# Side-chain replacements in a minibinder against a bacterial thioredoxin

The target is a thioredoxin from a Gammaproteobacteria bacterium, possibly one domain of a longer protein. Its site combines helices and loops, and faces two helices of a 72-residue minibinder.

Target sequence: MAGLRLHRGLGASVKLPLSDPKASHMFPKLTQFDLHHRIEANPAPTLVFFTSAACGSCRQLRAALEELRHIRPDWLVYEVDAEQEGGLVREFEIFHLPAMFLFHQGRFHREISCPPTPQAIESAIVENLAHPPEEAP

Starting binder sequence: NVKKNKKKFKKTRREINKAKGKLMLIIKELKEEFGDNDDIDDLEDKLKDVSKEINDLFDDFDKVFERLERQQ

Structure prediction before any mutation:
Amino acid sequence: MAGLRLHRGLGASVKLPLSDPKASHMFPKLTQFDLHHRIEANPAPTLVFFTSAACGSCRQLRAALEELRHIRPDWLVYEVDAEQEGGLVREFEIFHLPAMFLFHQGRFHREISCPPTPQAIESAIVENLAHPPEEAP
Amino acid sequence: NVKKNKKKFKKTRREINKAKGKLMLIIKELKEEFGDNDDIDDLEDKLKDVSKEINDLFDDFDKVFERLERQQ
Repeated sequence: MAGLRLHRGLGASVKLPLSDPKASHMFPKLTQFDLHHRIEANPAPTLVFFTSAACGSCRQLRAALEELRHIRPDWLVYEVDAEQEGGLVREFEIFHLPAMFLFHQGRFHREISCPPTPQAIESAIVENLAHPPEEAP
Repeated sequence: NVKKNKKKFKKTRREINKAKGKLMLIIKELKEEFGDNDDIDDLEDKLKDVSKEINDLFDDFDKVFERLERQQ
């Protein structure tokens, strides 16, 4: 329930005033109950990243994605709590965290694997969008 | 063929997860139209309980596929 109430509709990940470009805000969270219809609702490139509290490198990824959100505000970014969303972890066959998946045109496109910097993530998304979508796991 | 059925299972798992989401969307629409209601809350609780059992079943399928793969 809480994850559904945090979403503010189409096109925006988070709309908060920032006094520092490195200031971090929570990303909208998806659950096993809303991931598919939220993804299907918007054709824009959408990145979904999976994290947990036990994931040491997830802090770096969140910081990189906060910067990416400023560079590419037309891209959507959602977080999934892998500890709470075992159904999604199973569906996407996630064996290690963090994990990133790109969706486009309302459907699965590709898993993204790259260093957790805004430039690397931006470049990976652009390159993967130039290729046809893969079949979802 | 174990590989063929494993692929069918993964596709079916994805479809079931999408259907769970559609049921949750219906529940959300009922809450928006009728407000907080114990019967609607009960539907949501039941969906969450059933989803846990379905996820356990999916784990059992994975275990069975692993055993069958070792037999090939």

On the target, helices contribute His36, His37, Glu40, Gly87, Leu88, Arg90 and Glu91 to the site, and loops contribute Gln32, Phe33, Glu93, Glu135, Ala136 and Pro137. All structures are predictions, and all outcomes are computed from their interfaces rather than measured.

Each mutant is made from and compared with the template, the best design so far. Residues belong to the binder unless assigned to the target.

## Helix 1, from target Phe33 to the acidic residues

The replacement p.Lys20Thr shortens a helix 1 residue that hydrogen-bonds to target Gln32 and rests against target Phe33. The mutant ranks better and becomes the template. Thr20 keeps the ring contact without the hydrogen bond, and Arg14 gains contact with target Glu91. A compact, uncharged side chain may suit this aromatic surface better than a long, charged one.

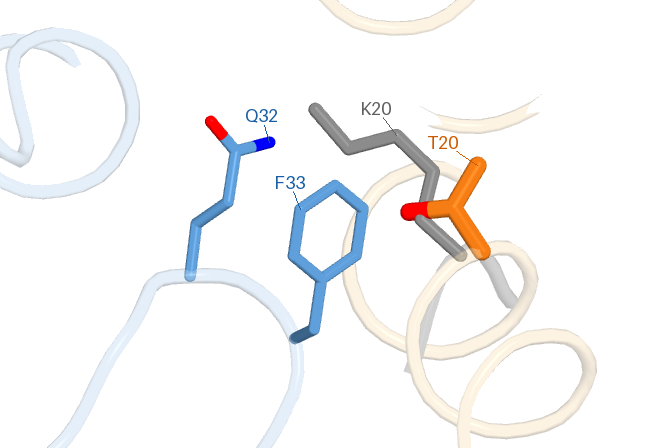
The site of p.Lys20Thr with target Gln32 and Phe33, showing the old side chain in gray, the new one in orange and target residues in blue. Only one of the repeated predictions is pictured each time, with dashes for its possible hydrogen bonds; the discussion ignores those that don't recur across predictions.

In p.Arg14Lys, lysine replaces a helix 1 arginine that lies against target His36 and Glu91 and hydrogen-bonds to the backbone of target Pro137. This ranks far worse. Lys14 only grazes those residues and target Ala136, while Lys7 loses its salt bridge to target Glu135 and Lys10 its packing against target Glu93. Since the charge is unchanged, arginine's reach and flat guanidinium group probably matter here.

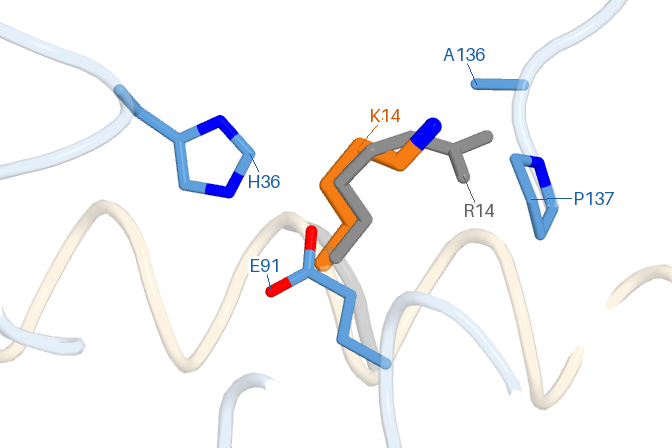
The replacement p.Arg14Lys beside target His36, Glu91, Ala136 and Pro137.

The mutant p.Lys10Tyr + p.Arg13Tyr + p.Thr20Tyr + p.Gly21Phe puts aromatic rings along helix 1. In the template, Lys10 and Arg13 form salt bridges with target Glu93, Arg13 also bonds to the backbone of target Arg90, and Thr20 contacts target Phe33, which Gly21 just brushes. The combination ranks far worse and cannot be placed reliably on the target. Lost charge pairs and added bulk are both plausible causes.

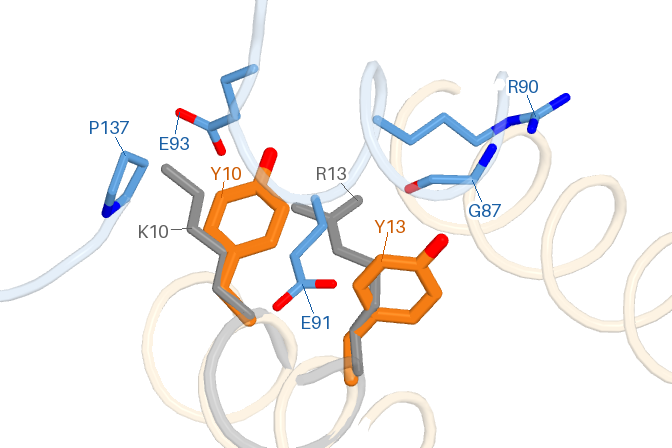
The replacements p.Arg13Tyr + p.Lys10Tyr, laid onto the template's pose, with target Gly87, Arg90, Glu91, Glu93 and Pro137.

On its own, p.Arg13Tyr exchanges the arginine that links target Glu93 and the backbone of target Arg90. It ranks far worse than the template. Tyr13 bonds instead to the backbone of target Gly87 and lies against target Gly87, Arg90 and Glu91. Asn17 and Phe58 gain contacts, but Lys18 loses a salt bridge to target Glu40 and Asp59 its packing against target Arg90. The ring seems to shift the interface without making up for arginine's polar links.

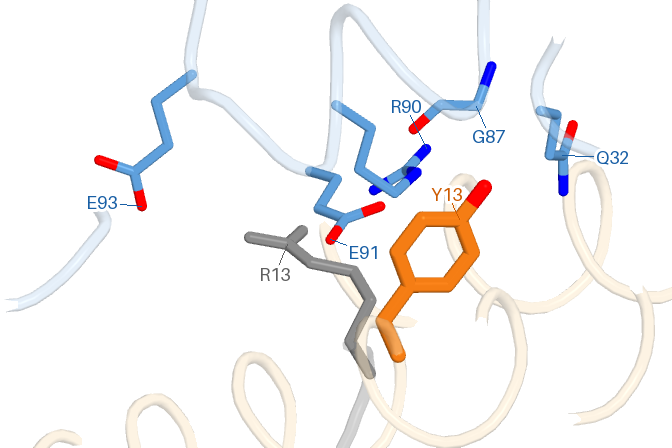
The replacement p.Arg13Tyr among target Gln32, Gly87, Arg90, Glu91 and Glu93.

One turn along the helix, p.Asn17Asp turns an amide that hydrogen-bonds to target Glu91 into an acid. The result ranks far worse. Asp17 bonds to target Gln32 but sits close to the negative charge of target Glu91, and Arg13 loses both its backbone bond and its salt bridge. Repulsion in place of a hydrogen bond is the likely reason.

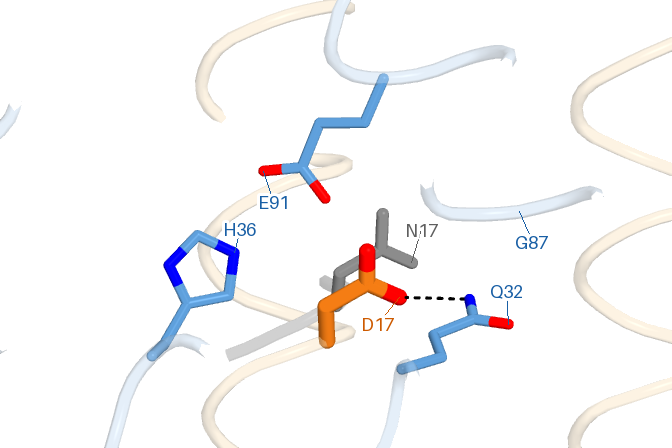
The replacement p.Asn17Asp with target Gln32, His36, Gly87 and Glu91.

With p.Gly21Val, a branched side chain appears where helix 1 only skims target Phe33. This mutant ranks far worse, and its position on the target is uncertain. The helix may pass too close to the ring to admit valine, although no contacts are available to confirm this.

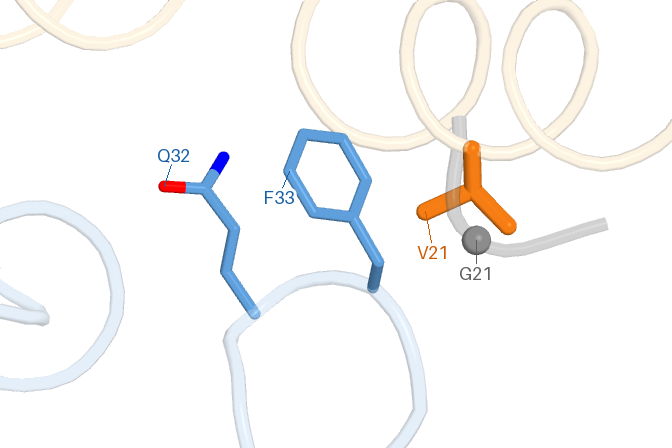
The replacement p.Gly21Val near target Gln32 and Phe33.

## Polar contacts at target Gln32 and Glu93

The mutant p.Asn5Ala + p.Thr20Lys + p.Asn37Asp + p.Asn55Asp alters Thr20, which touches target Phe33, and Asn55 of helix 2, which bonds to target Gln32. Asn5 in helix 1 and Asn37 in the loop have no stable partner on the target. It ranks worse. Lys20, Asp55 and Ser51 all hydrogen-bond to target Gln32, so extra bonds there do not ensure a gain. The return of lysine probably contributes, given the earlier comparison at position 20, but the other replacements may also matter.

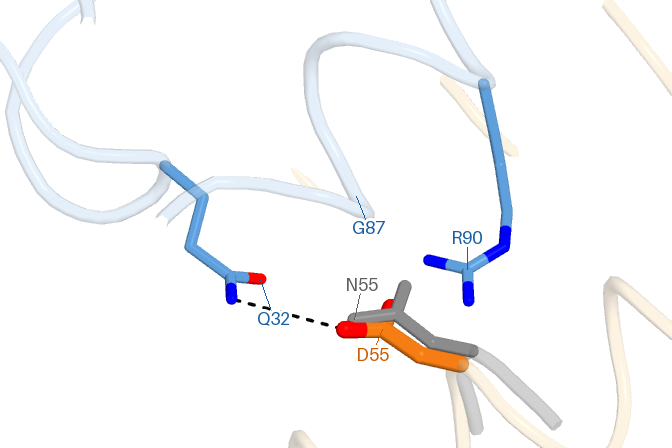
The replacement p.Asn55Asp beside target Gln32, Gly87 and Arg90.

In p.Lys10Arg, the helix 1 lysine that lies against target Glu93 and pairs with its charge becomes arginine. The ranking is essentially unchanged, and the template keeps lysine. Arg10 makes the same contacts, suggesting that either long, positive side chain serves.

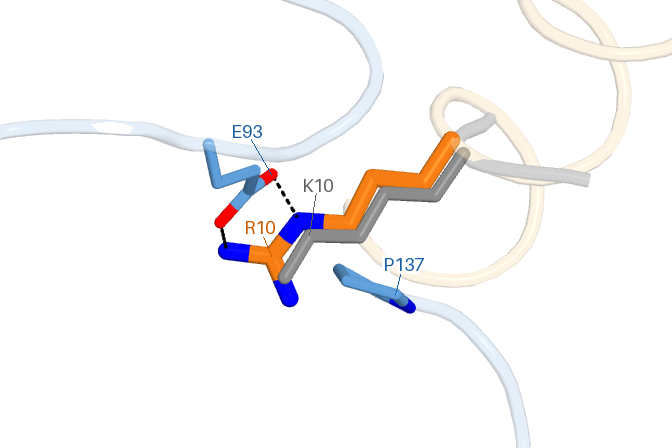
The replacement p.Lys10Arg with target Glu93 and Pro137.

The combination p.Lys7Thr + p.Lys10Asn + p.Lys28Phe + p.Asp59Glu changes the salt-bridge partners of target Glu135 (Lys7), target Glu93 (Lys10) and target Arg90 (Asp59, in helix 2). Lys28 has no lasting target contact. The mutant ranks far worse. Glu59 keeps its bridge, but Asn10 offers only a hydrogen bond, and neither Thr7 nor Phe28 engages the target. Arg13 also loses its bridge, and Thr20 and Leu47 leave target Phe33. Removing positive charge opposite acidic loops may account for this, though no replacement is isolated.

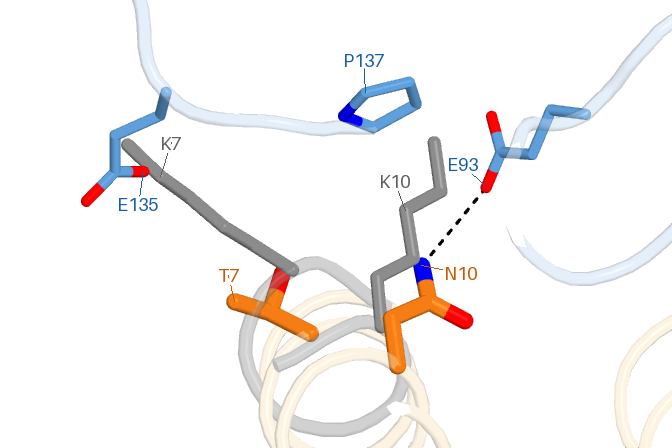
The replacements p.Lys10Asn + p.Lys7Thr with target Glu93, Glu135 and Pro137.

## Around target His36 and Glu91

The replacement p.Arg14Tyr puts a phenol ring where arginine spans target His36, Glu91 and the Pro137 backbone. It ranks far worse. Tyr14 stays against target His36 and bonds to target Glu40, but the other links disappear, as do both polar contacts of Arg13 and the packing of Lys10. Like lysine, tyrosine misses the backbone bond, which may help hold this stretch of helix in place.

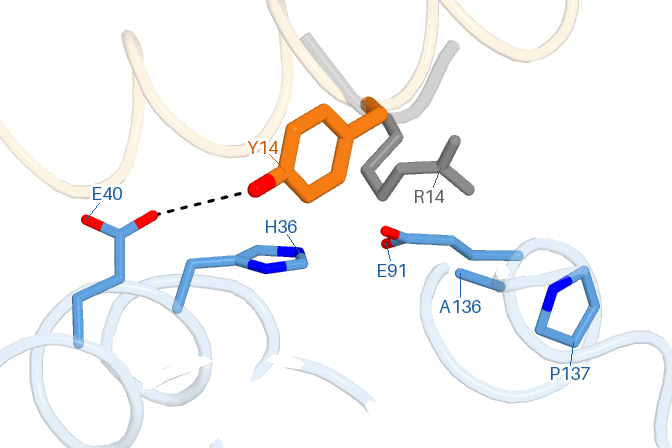
The replacement p.Arg14Tyr among target His36, Glu40, Glu91, Ala136 and Pro137.

In p.Lys10Arg + p.Asn17Glu + p.Lys48Arg + p.Asn55Asp, the original residues contact target Glu93, Glu91, Phe33 and Gln32, respectively. The mutant ranks far worse, and no dependable arrangement of the complex emerges. Glu17 could be repelled by target Glu91, as proposed for Asp17, but its effect cannot be separated from the rest.

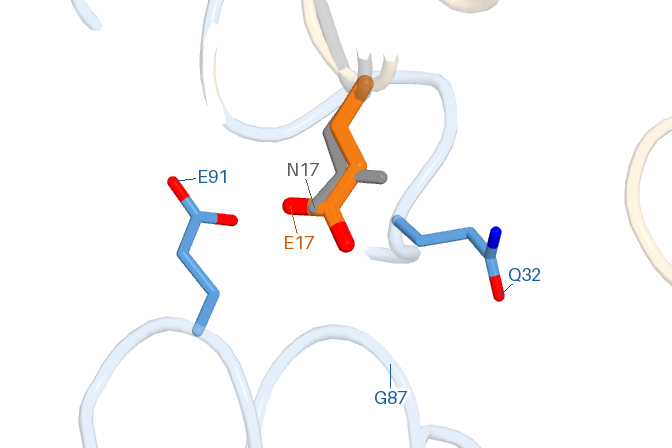
The replacement p.Asn17Glu near target Gln32, Gly87 and Glu91.

With p.Asn17His, an imidazole ring takes the place of the amide bonded to target Glu91. This ranks better and is carried forward alongside Thr20. His17 preserves the hydrogen bond and adds packing against target Gln32, Gly87 and Glu91. The fuller fit appears to outweigh two losses at target Glu93: the packing of Lys10 and the salt bridge of Arg13.

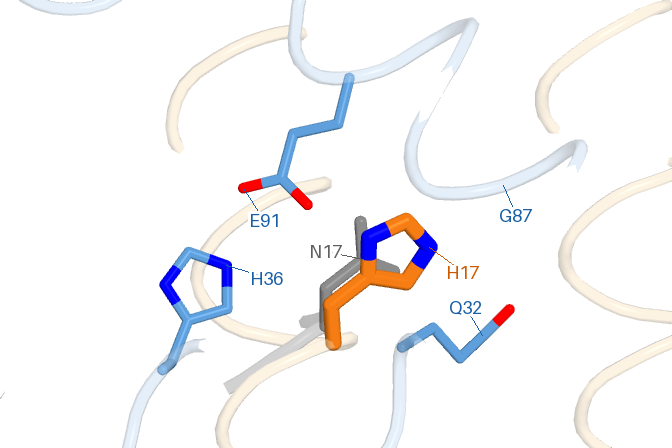
The replacement p.Asn17His with target Gln32, His36, Gly87 and Glu91.

## The two helices and their margins

The mutant p.Lys10Arg + p.Leu47Ala + p.Lys48Glu + p.Asn55Ala mainly concerns helix 2, where Leu47 and Lys48 lean on target Phe33 and Asn55 bonds to target Gln32. Lys10 pairs with target Glu93. It ranks far worse, with no trustworthy placement on the target. Because p.Lys10Arg alone is neutral on the previous template, the helix 2 replacements are the likelier cause, perhaps through lost packing and hydrogen bonding or the charge reversal.

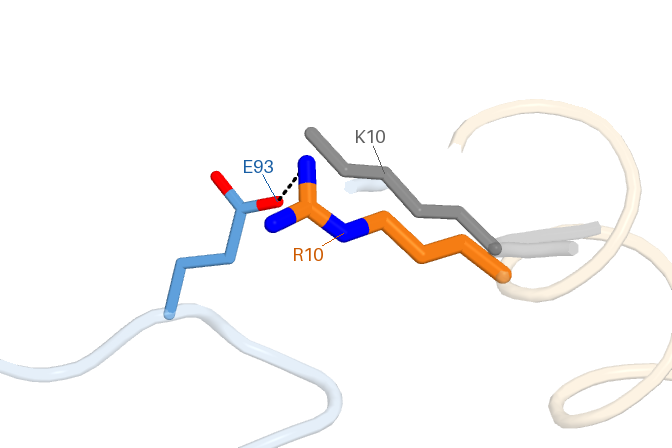
The replacement p.Lys10Arg opposite target Glu93.

Further along helix 2, p.Glu66Ala removes an acid that has no consistent target contact. The mutant ranks about level with the template and is not kept. Ala66 has no partner either, which probably explains the indifference.

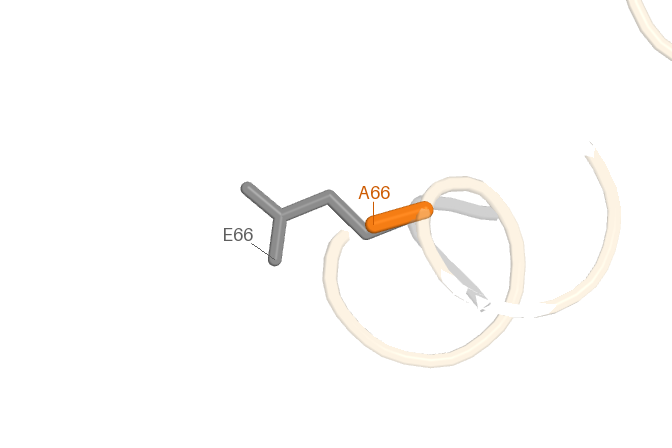
The replacement p.Glu66Ala, with no target residue near enough to draw.

Back on helix 1, p.Arg14His shortens the residue that meets target His36, Glu91 and the Pro137 backbone. The result ranks worse. His14 makes only a hydrogen bond to target Glu91, and Arg13 loses its bond to the backbone of target Arg90. Histidine, like lysine and tyrosine, apparently cannot combine arginine's packing with its reach to the target backbone.

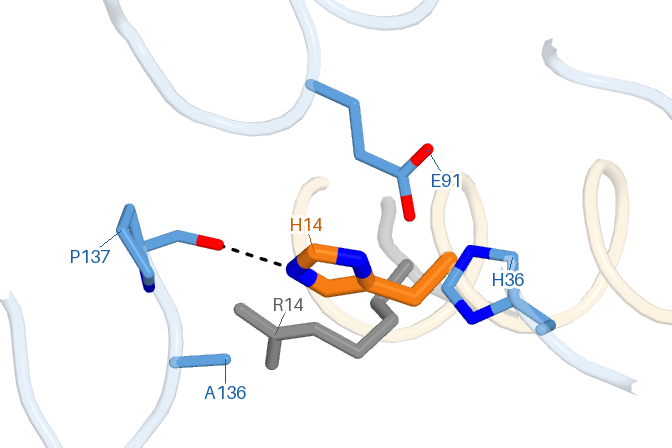
The replacement p.Arg14His beside target His36, Glu91, Ala136 and Pro137.

The replacement p.Leu30Met swaps hydrophobic side chains at a helix 1 position that does not steadily touch the target. The two designs rank about the same, so leucine stays. Met30 likewise makes no stable contact, consistent with a position outside the interface.

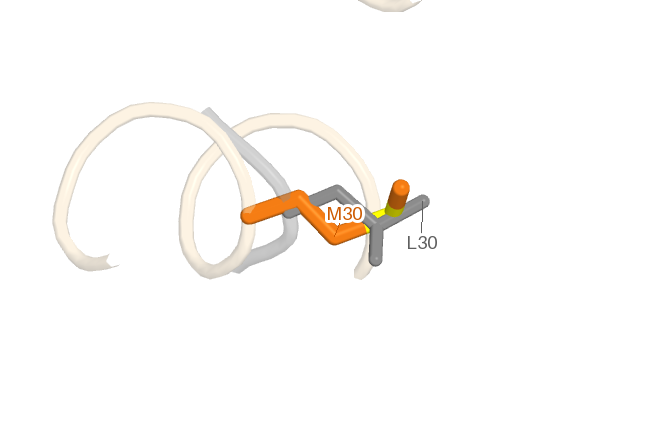
The replacement p.Leu30Met, with no target residue within drawing distance.

In p.Lys8Arg + p.Ile16Thr + p.Lys22Leu + p.Ser51Ala, three helix 1 residues without regular target contacts change together with Ser51, which sits against target Phe33 from helix 2. The mutant ranks better, and all four replacements enter the template. Only Ala51 among them touches the target, still at the ring, while Arg13 gains packing against target Glu91 and Arg14 against target Ala136. A methyl group may suit the ring better than a hydroxyl, but indirect effects of the other three are also possible.

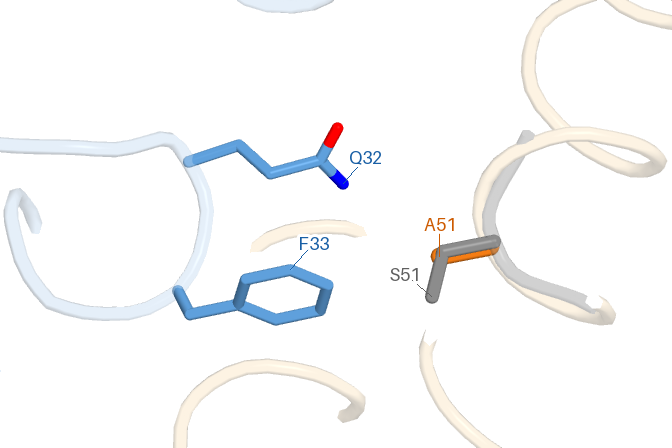
The replacement p.Ser51Ala with target Gln32 and Phe33.

## Between target Gln32 and Gly87

The replacement p.Asn55Thr changes the helix 2 amide that hydrogen-bonds to target Gln32. It ranks worse. Thr55 makes only glancing contact with target Gln32 and Gly87, probably because its shorter, branched side chain cannot reach far enough to bond.

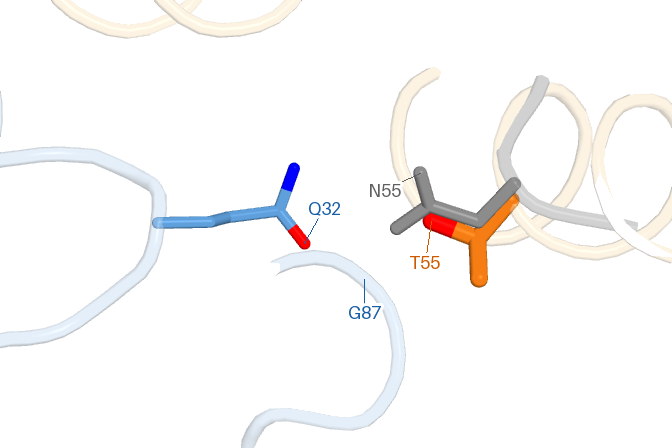
The replacement p.Asn55Thr near target Gln32 and Gly87.

The mutant p.Asn5His + p.Lys6Tyr + p.Lys10Arg + p.His17Asn alters two helix 1 residues lacking stable contacts, along with Lys10, paired with target Glu93, and His17, which touches target Gly87 and bonds to target Glu91. This combination ranks worse. Tyr6, Arg10 and Arg13 all make polar contacts with target Glu93, and Arg10 also reaches target Pro137. Asn17 keeps the hydrogen bond but lacks the ring's packing. That loss plausibly outweighs the additions, in line with the single replacement at position 17.

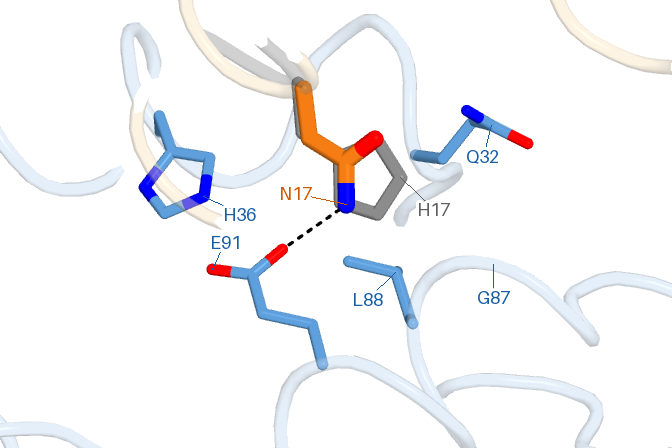
The replacement p.His17Asn among target Gln32, His36, Gly87, Leu88 and Glu91.

## The whole interface

The best design is p.Lys8Arg + p.Ile16Thr + p.Asn17His + p.Lys20Thr + p.Lys22Leu + p.Ser51Ala. It ranks far better than the starting binder, and its interface is predicted with confidence.

Final binder sequence: NVKKNKKRFKKTRRETHKATGLLMLIIKELKEEFGDNDDIDDLEDKLKDVAKEINDLFDDFDKVFERLERQQ

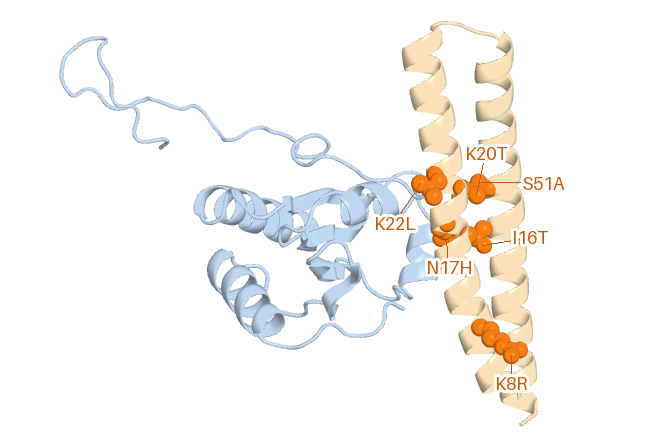
The final complex, with the target in pale blue, the binder in pale orange and side chains that differ from the start as orange spheres.

The predictions favor a positively charged helix 1 facing the target's acidic residues. Position 10 accepts lysine or arginine opposite target Glu93, and Lys18 pairs with target Glu40. Positions 13 and 14 favor arginine over every alternative tried, apparently for its hydrogen bonds to the target backbone at Arg90 and at Ala136 and Pro137. Position 17 does best with histidine, which both packs and bonds to target Glu91.

Around target Phe33, the favored arrangement combines small residues (Thr20, Gly21 and, less certainly, Ala51) with the longer chains of Met24, Leu47 and Lys48. Helix 2 adds an amide at position 55 for target Gln32 and an acid at position 59 for target Arg90. The predictions disfavor an acid at position 17, bulk at position 21, a shorter side chain at position 55 and the loss of arginine at position 13 or 14. Combined mutants also caution against removing positive charge from helix 1 or thinning the packing around target Phe33.